# Reading a nanobody interface with a FAS1-like dehydratase domain

The target is a FAS1-like dehydratase domain-containing protein from Dehalococcoides, possibly just one domain of it.

Target sequence: MLNTKYTLEDLRANPGLKLLPLRLVIERGMVERFCRATGDDVENWQAEAPPSLALTLGFGQMLEAISADNITVLHGSSELESLKPLEIGQEVVVETSLLSLRERPGKMGLSSFLNFEMQVSNNKGELLAKVCQLAIVYSA

Starting binder, a 116-residue nanobody: QLQLVESGGGLVQAGGSMRLSCAASGSISDDVMGWHRQAPGKQRELVAAISGDITHYEDSVKGRFTISRDNTKNTVYLQMNSLKVEDTAVYYCARISGGENDADYWGQGTQVTVSS

Computed backbone of the complex, before any changes:
């Protein structure tokens, strides 16, 4: 099993860092749980997932990648560009890059603002969605 | 397109060391590069990967293998120390894409055989 966790020092030293690509299947159960959580009617989504499902696909990998004892990770913001449908049953690849790291001192110490981009593509290499996720990290 | 050519494989005694090289036909500095291996009767698996300055290792090789890259020579290396018979496999250089065990470009492979 590969070590996929990065320290803040690793991230500072590696602008544009690409995480290892993630391969997963858009499963019906995944869509059903997403619809329940968001109040959407799953009957609207028989062949395709809601476009906003793309926001979730790389999120866990991103959180796990930001590792150190004694840090706190907060979700700041998300942006989604939906380019093509997410089809239920299709295999997708999520490629995540660190676009920027900015640091601001504050009363609670240094806060790091990590802007990640996830590109979601199918097995033909066609881009289905682009997601930007802002993570706010500080030592507690 | 990108061509990857491995070299450095061969026969080595258990406990020995070996260095594999992978020459790329173009720039790889912005890529996630990896070494994969396929033992007889098994699926090809990622052994080590490098992205920027960050390295990743499969648990069974951690502490024994070191992946590195020289971007001025477009070359990726795998230094293998304390070799074991179970390290015997064909080793492939790859540009990782689509998943950690997947690539859009593969080398032809170089055989590493570890004898007891």
């Amino acid at each position: 099993m590969l070590n996929t966790k990065y320290t803040l020092e690793d991230l500072r030293a590696n602008p544009g860092l690409k995480l290892l690509p993630l391969r997963l299947v858009i499963e019906r159960g995944m869509v059903e749980r997403f619809c329940r959580a968001t109040g959407d009617d799953v009957e609207n989504w028989q062949a395709e997932a809601p476009p906003s499902l793309a926001l979730t696909l790389g999120f866990g990998q991103m959180l796990e990648a930001i590792s150190a004892d004694n840090i706190t990770v907060l979700h700041g913001s998300s942006e989604l560009e939906s380019l093509k449908p997410l089809e239920i049953g299709q295999e997708v690849v999520v490629e995540t890059s660190l676009l920027s790291l900015r640091e601001r001192p504050g009363k609670m110490g240094l806060s790091s603002f990590l802007n990640f981009e996830m590109q979601v593509s199918n097995n033909k290499g066609e881009l289905l969605a682009k997601v930007c996720q802002l993570a706010i990290v500080y030592s507690a | 397109q990108l061509q990857l050519v491995e070299s450095g494989g061969g026969l080595v005694q258990a406990g020995g060391s070996m260095r594999l090289s992978c020459a790329a036909s173009g720039s790889i500095s912005d890529d996630v590069m990896g070494w994969h291996r396929q033992a007889p009767g098994k699926q090809r698996e990622l052994v080590a990967a490098i992205s920027g300055d960050i390295t990743h290792y499969e648990d069974s090789v951690k502490g024994r293998f070191t992946i590195s890259r020289d971007n001025t020579k477009n070359t990726v290396y795998l230094q293998m120390n304390s070799l074991k018979v179970e390290d015997t496999a064909v080793y492939y250089c790859a540009r990782i894409s689509g998943g950690e065990n997947d690539a859009d470009y593969w080398g032809q492979g170089t055989q590493v055989t570890v004898s007891s």

The site lies mostly in loops near the target's N-terminus, including Met1, Leu2, Tyr6, Asn14 and Leu17 through Pro21, with Asp10 in a helix and Arg23 and Val93 in strands. Numbering is sequential along each chain, not by an antibody scheme.

All structures and binding outcomes here are computed rather than measured. Each variant is made from the incumbent, the best design so far, and compared with it. Edited residues are always the binder's.

## H56Q

His56 in CDR2 rests against target Leu2, Thr4, Tyr6 and Leu20, and hydrogen-bonds to Tyr6. What is the predicted binding outcome of H56Q?

An improvement, and this variant becomes the incumbent. Gln56 keeps the hydrogen bond but packs only against target Leu2. Its flexible amide may suit that bond better, though the contacts alone do not explain the gain.

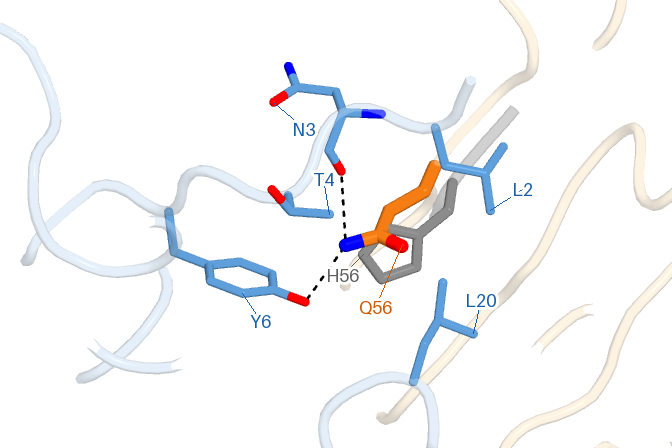
H56Q, with the old side chain gray, the new one orange, and target Leu2, Thr4, Tyr6 and Leu20 blue. The close-ups each come from a single predicted structure, whose polar contacts are dashed; the description keeps to bonds found in a majority of the models.

## D53Q/S97L

Asp53 in CDR2 makes a backbone hydrogen bond to target Asn14, while Ser97 in CDR3 grazes target Pro21. Is predicted binding diminished in the D53Q/S97L variant?

Yes, greatly diminished. The binder cannot be placed with confidence. Leucine may be too bulky at 97, but neither edit is tested alone.

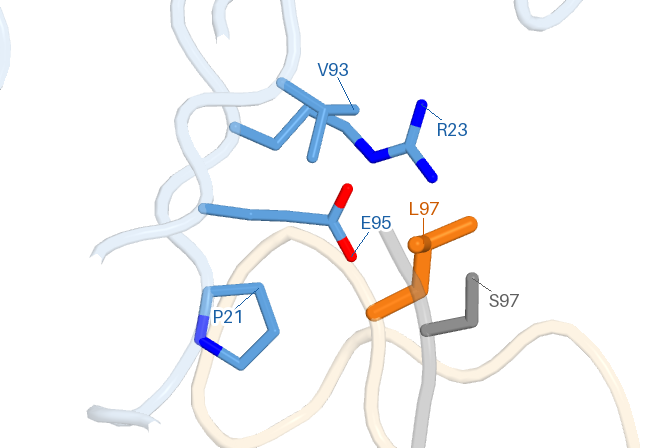
S97L near target Pro21, Arg23, Val93 and Glu95.

## D30E/S97R/G99N

The backbone of Asp30 in CDR1 bonds to target Lys18. Ser97 and Gly99 brush target Pro21, and Gly99 also Arg23. Would D30E/S97R/G99N be expected to make binding worse or better?

Far worse. No reliable complex emerges. Arg97 might crowd the interface or repel target Arg23, although the other edits could contribute.

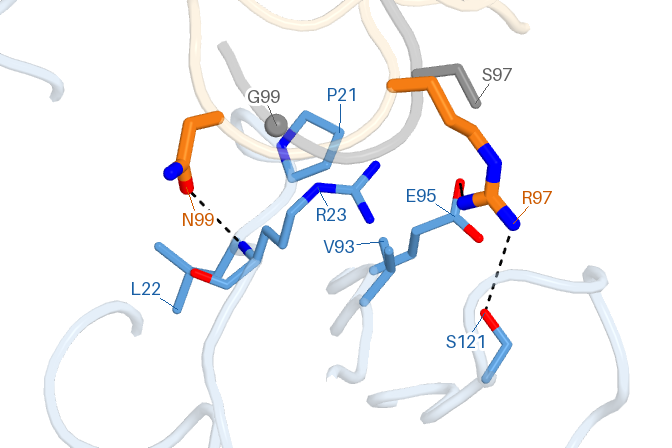
S97R and G99N near target Pro21, Arg23 and Glu95.

## D53N/S97G/G99F

Asp53 bonds through its backbone to target Asn14, while Ser97 and Gly99 only skim the surface around target Pro21. Is D53N/S97G/G99F predicted to be a poorer binder than the incumbent?

Yes, a poorer binder. Asn53 and Gly97 keep the old contacts, and Phe99 lies against target Glu91, Val93, Asn122 and Asn123. That mostly polar patch may suit a phenyl ring badly, or moving the glycine may unsettle CDR3.

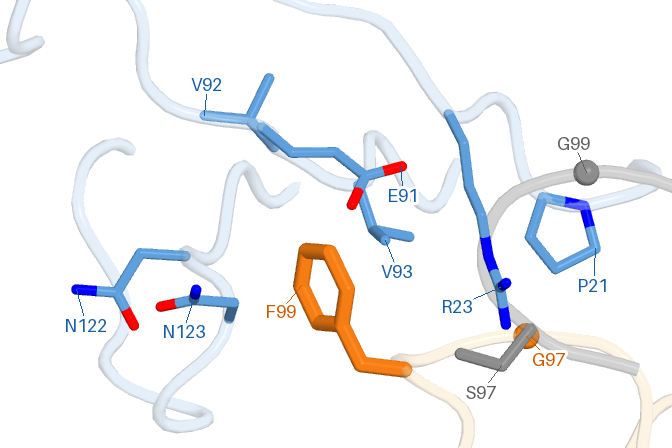
G99F and S97G near target Pro21, Glu91, Val93 and Asn122, with the old binder laid onto the new pose.

## V32Q/Y57V/G98Y

Val32 in CDR1 leans on target Lys18, Tyr57 in CDR2 grazes target Leu2, and the Gly98 backbone in CDR3 bonds to target Arg23. What is the computed effect of V32Q/Y57V/G98Y on binding?

A large reduction. The binder's placement becomes uncertain, leaving no contacts to interpret. One possibility is that polar glutamine poorly replaces valine against the lysine's hydrocarbon stem.

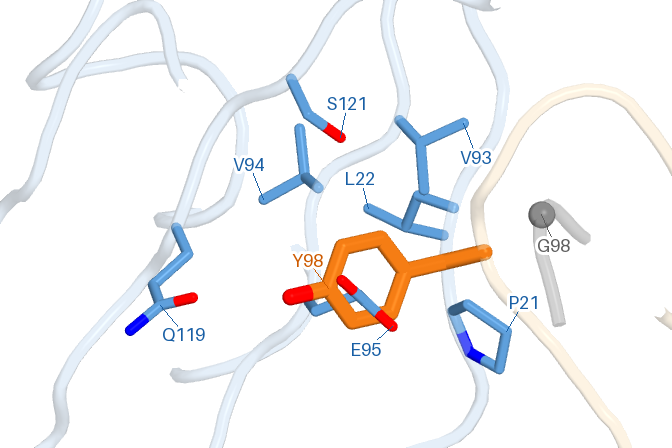
G98Y laid onto the earlier pose, near target Pro21, Val93 and Glu95.

## G98R

Gly98 has no side chain and meets target Arg23 through its backbone. Does G98R diminish modelled binding?

No, it is about the same, and the incumbent stays. Arg98 keeps the backbone bond, packs against target Val93, and hydrogen-bonds to target Ser121 and the Asn122 backbone. Its positive charge also sits near target Arg23, which may cancel those gains.

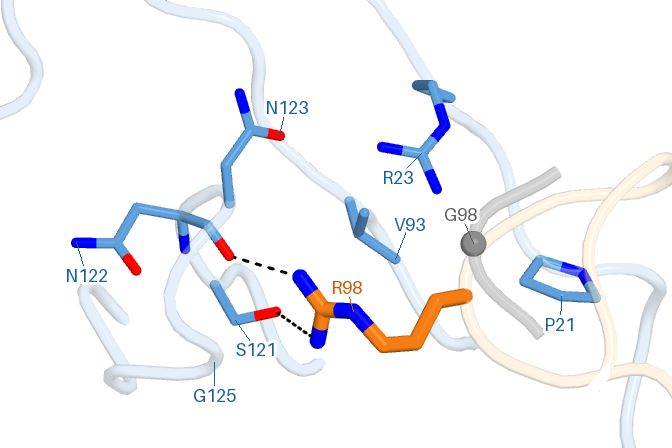
G98R among target Arg23, Val93, Ser121 and Asn122.

## V32I/I54V

Val32 contacts target Lys18, and Ile54 in CDR2 sits among target Tyr6, Asp10, Asn14 and Leu17. Would V32I/I54V make predicted binding worse or better?

Far better, and both edits carry forward. Ile32 reaches target Leu20 as well as Lys18, while Val54 gives up only Asn14. An extra carbon at 32 plausibly fills a hydrophobic gap, and one fewer at 54 may ease crowding, but the credit cannot be divided.

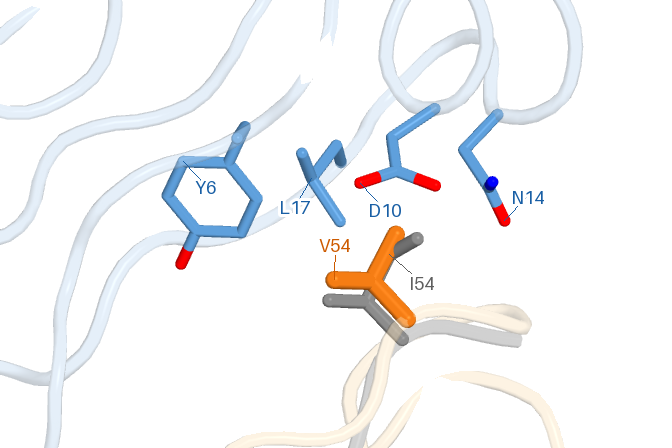
I54V beside target Tyr6, Asp10, Asn14 and Leu17.

## S51I/Q56L/N101I

Ser51 in CDR2 hydrogen-bonds to the backbone of target Lys18. Gln56 now contacts target Leu2 and Thr4 and bonds to Tyr6, while Asn101 in CDR3 has no lasting partner. Is S51I/Q56L/N101I expected to bind more poorly than the incumbent?

Yes, much more poorly. No dependable binding arrangement is found. The hydrocarbon side chains at 51 and 56 cannot form the two hydrogen bonds, a likely source of the loss.

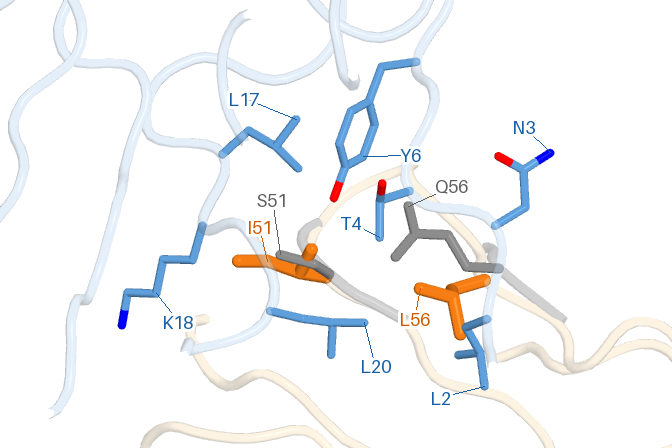
Q56L and S51I laid onto the earlier pose, near target Leu2, Tyr6 and Lys18.

## G98Q/E100L

Gly98 bonds to target Arg23. Glu100 in CDR3 lies against target Met1 and Leu20 and bonds backbone to backbone with Pro21. What is the predicted binding outcome of G98Q/E100L?

A reduction. Gln98 keeps its bond and adds target Val93, but Leu100 retains only Leu20. Binder Leu46 and Ile96 also lose target Leu20, suggesting that loosened packing outweighs the new contact.

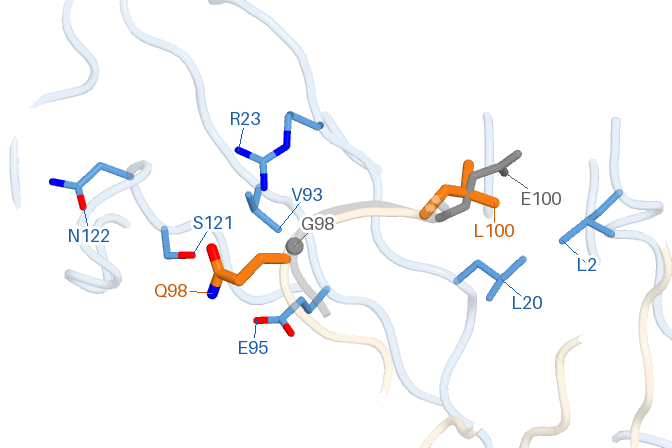
G98Q and E100L with target Leu20, Arg23 and Val93.

## D30N/Q56F/N101T

The Asp30 backbone bonds to target Lys18, Gln56 touches target Leu2 and Thr4 while bonding to Tyr6, and Asn101 makes no stable contact. Is computed binding diminished in D30N/Q56F/N101T?

Yes, sharply. Contacts at 30 and 101 are unchanged. Phe56 covers target Leu2, Thr4, Tyr6 and Leu20 without a hydrogen bond, and binder Leu46 and Ile96 lose Leu20. The ring may both remove a polar anchor and displace neighboring packing.

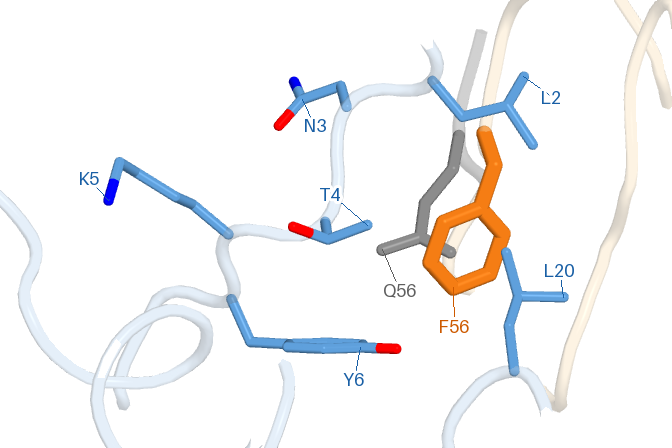
Q56F among target Leu2, Thr4, Tyr6 and Leu20.

## Y57F/G98M

Tyr57 lightly touches target Leu2, and the Gly98 backbone bonds to target Arg23. Would Y57F/G98M leave modelled binding worse or better?

Worse. Phe57 grazes target Leu2 and Asn3, while Met98 keeps the bond and adds target Val93 and Asn123. These contacts do not explain the decline.

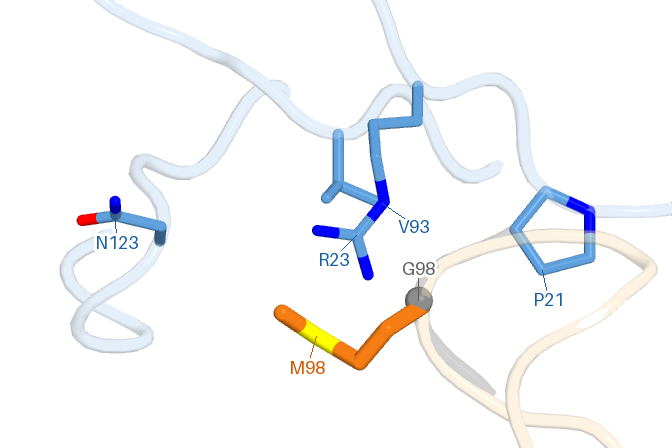
G98M near target Arg23, Val93 and Asn123.

## I32L/E58V/G99L

Ile32 packs against target Lys18 and Leu20. Glu58 in CDR2 skims target Met1 and Leu2, as Gly99 does Pro21 and Arg23. Is I32L/E58V/G99L a poorer predicted binder than the incumbent?

Yes, a poorer one. Leu32 keeps both partners, and Val58 brushes only Met1. The Leu99 and Gly98 backbones gain bonds to target Arg23 and Glu95, respectively, while binder Glu100 loses Met1. A shifted CDR3 or leucine's different branching at 32 could be responsible.

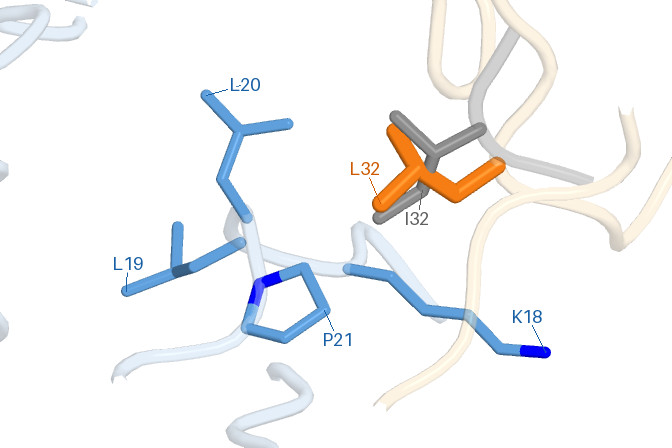
I32L beside target Lys18 and Leu20.

## D53N/I96V

The Asp53 backbone bonds to target Asn14, and Ile96 in CDR3 rests on target Leu20 and Pro21. What is the expected binding outcome of D53N/I96V?

No meaningful shift, so neither edit is kept. Asn53 preserves the bond, and Val96 holds Pro21 but loses Leu20. Neither the charge at 53 nor the extra carbon at 96 seems essential.

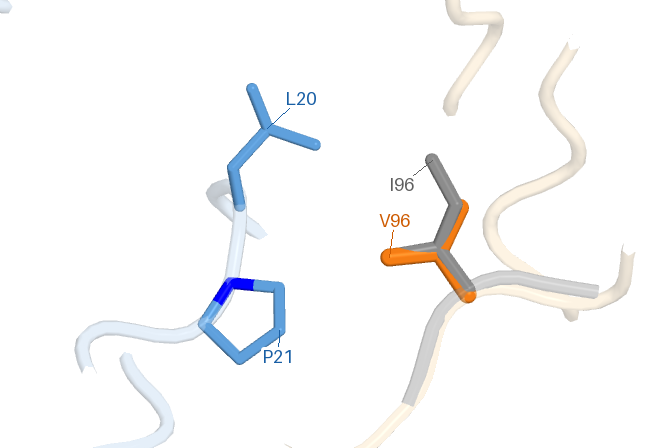
I96V beside target Leu20 and Pro21.

## D102E

Asp102 in CDR3 forms a salt bridge with target Arg23. Is predicted binding diminished by D102E?

No, it is essentially unchanged, and the incumbent stands. The longer Glu102 makes only glancing contact with Arg23. The bridge apparently contributes little, as is common for charge pairs exposed to water.

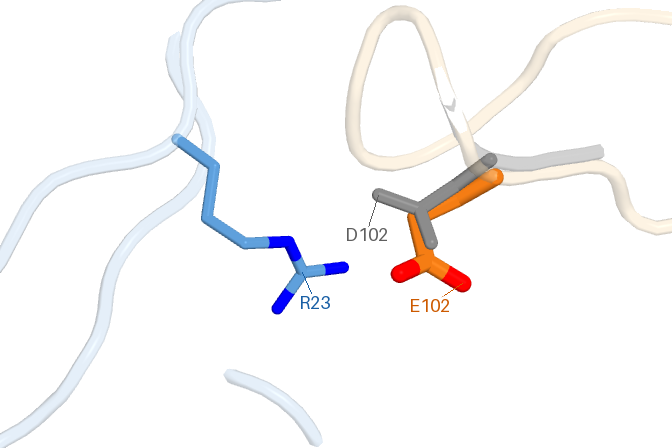
D102E with target Arg23.

## T55G/Y57E/E100Y

Thr55 in CDR2 has no consistent contact, and Tyr57 grazes target Leu2. Glu100 touches target Met1 and Leu20 and shares a backbone bond with Pro21. Would T55G/Y57E/E100Y make computed binding worse or better?

Better, and all three edits join the incumbent. Tyr100 keeps Met1 and Leu20 without the Pro21 bond, while Gly55 and Glu57 remain peripheral. Binder Asp53 adds a bond to target Asn14, and Gln56 switches its bond from target Tyr6 to the Lys5 backbone. Binder Leu46 and Val54 lose target Leu20 and Leu17, respectively.

Tyrosine may suit the hydrophobic patch better than glutamate, and glycine may let CDR2 resettle, but no edit is isolated.

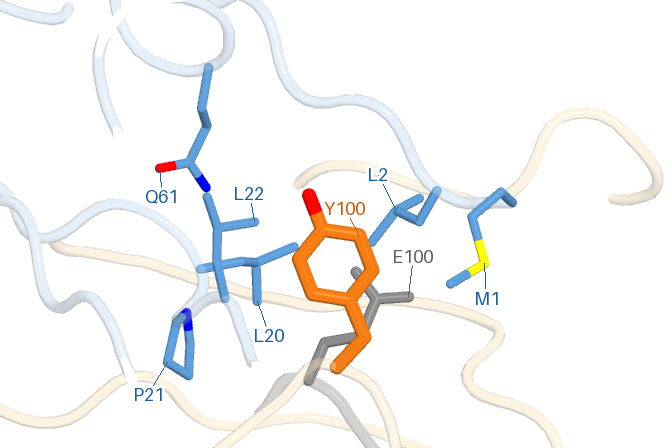
E100Y near target Met1, Leu20 and Pro21.

## D30G/E57Q/Y100H

The Asp30 backbone bonds to target Lys18, Glu57 brushes target Leu2, and Tyr100 covers target Met1 and Leu20. Is D30G/E57Q/Y100H modelled as a poorer binder than the incumbent?

No, an equivalent binder, and it is not adopted. Gly30 and Gln57 keep the old contacts. His100 has no steady partner, but the Gly99 backbone gains a bond to target Arg23, which may compensate.

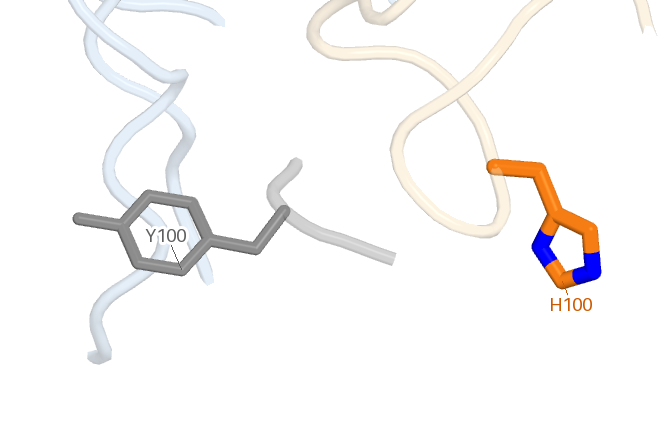
Y100H, with the old binder laid onto the new pose and no target residue close enough to draw.

## I32E/G98L/D102E

Ile32 rests on target Lys18 and Leu20. Gly98 and Asp102 engage target Arg23 by a backbone bond and a salt bridge. What is the predicted binding outcome of I32E/G98L/D102E?

A large reduction. The modelled complex is too uncertain to read. D102E alone is neutral in an earlier incumbent, so suspicion falls on a charge at 32 beside target Leu20, or on added bulk at 98.

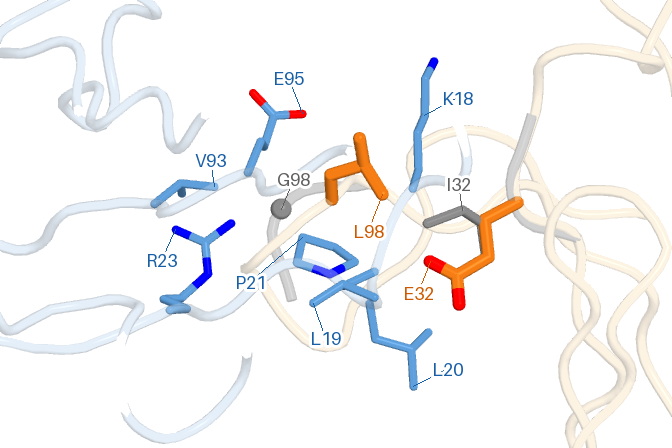
I32E and G98L laid onto the earlier pose, near target Lys18, Leu20 and Arg23.

## What this target wants from a binder

The best design overall is V32I/I54V/T55G/H56Q/Y57E/E100Y. It has a confidently modelled interface and is predicted to bind far better than the start.

Its sequence: QLQLVESGGGLVQAGGSMRLSCAASGSISDDIMGWHRQAPGKQRELVAAISGDVGQEEDSVKGRFTISRDNTKNTVYLQMNSLKVEDTAVYYCARISGGYNDADYWGQGTQVTVSS

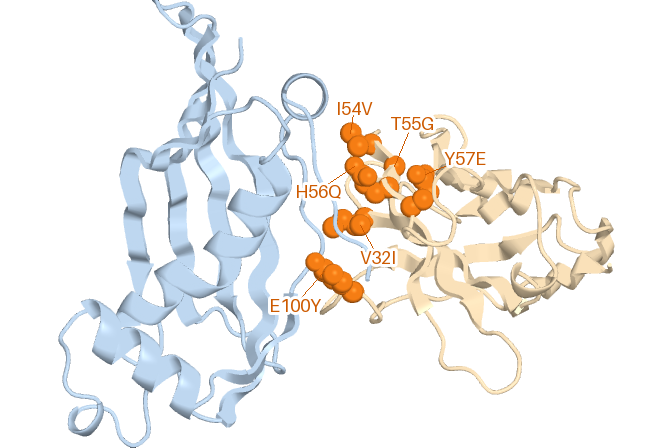
The whole final complex, target pale blue and binder pale orange, with side chains that differ from the start as orange spheres.

The predictions favor closely fitted hydrophobic side chains: the pairing of Ile32 on target Lys18 and Leu20 with Val54 on target Tyr6 and Asp10, plus isoleucine or valine at 96 on target Pro21. Tyr100 covers target Met1 and Leu20 but appears replaceable.

They also favor hydrogen-bonding side chains in CDR2, most clearly Gln56 and probably Ser51. Binder positions 30, 53 and 98 bond through their backbones to target Lys18, Asn14 and Arg23 and tolerate some substitutions, while the salt bridge from Asp102 seems optional.

The changes to avoid are inferred from combined edits: polar or charged residues at 32, hydrophobic ones at 51 or 56, and replacement of Ser97 or Gly99. Larger side chains at 98 or 99 can reach toward target Val93, but no such variant improves predicted binding. Fit and suitable chemistry appear to matter more here than added contact.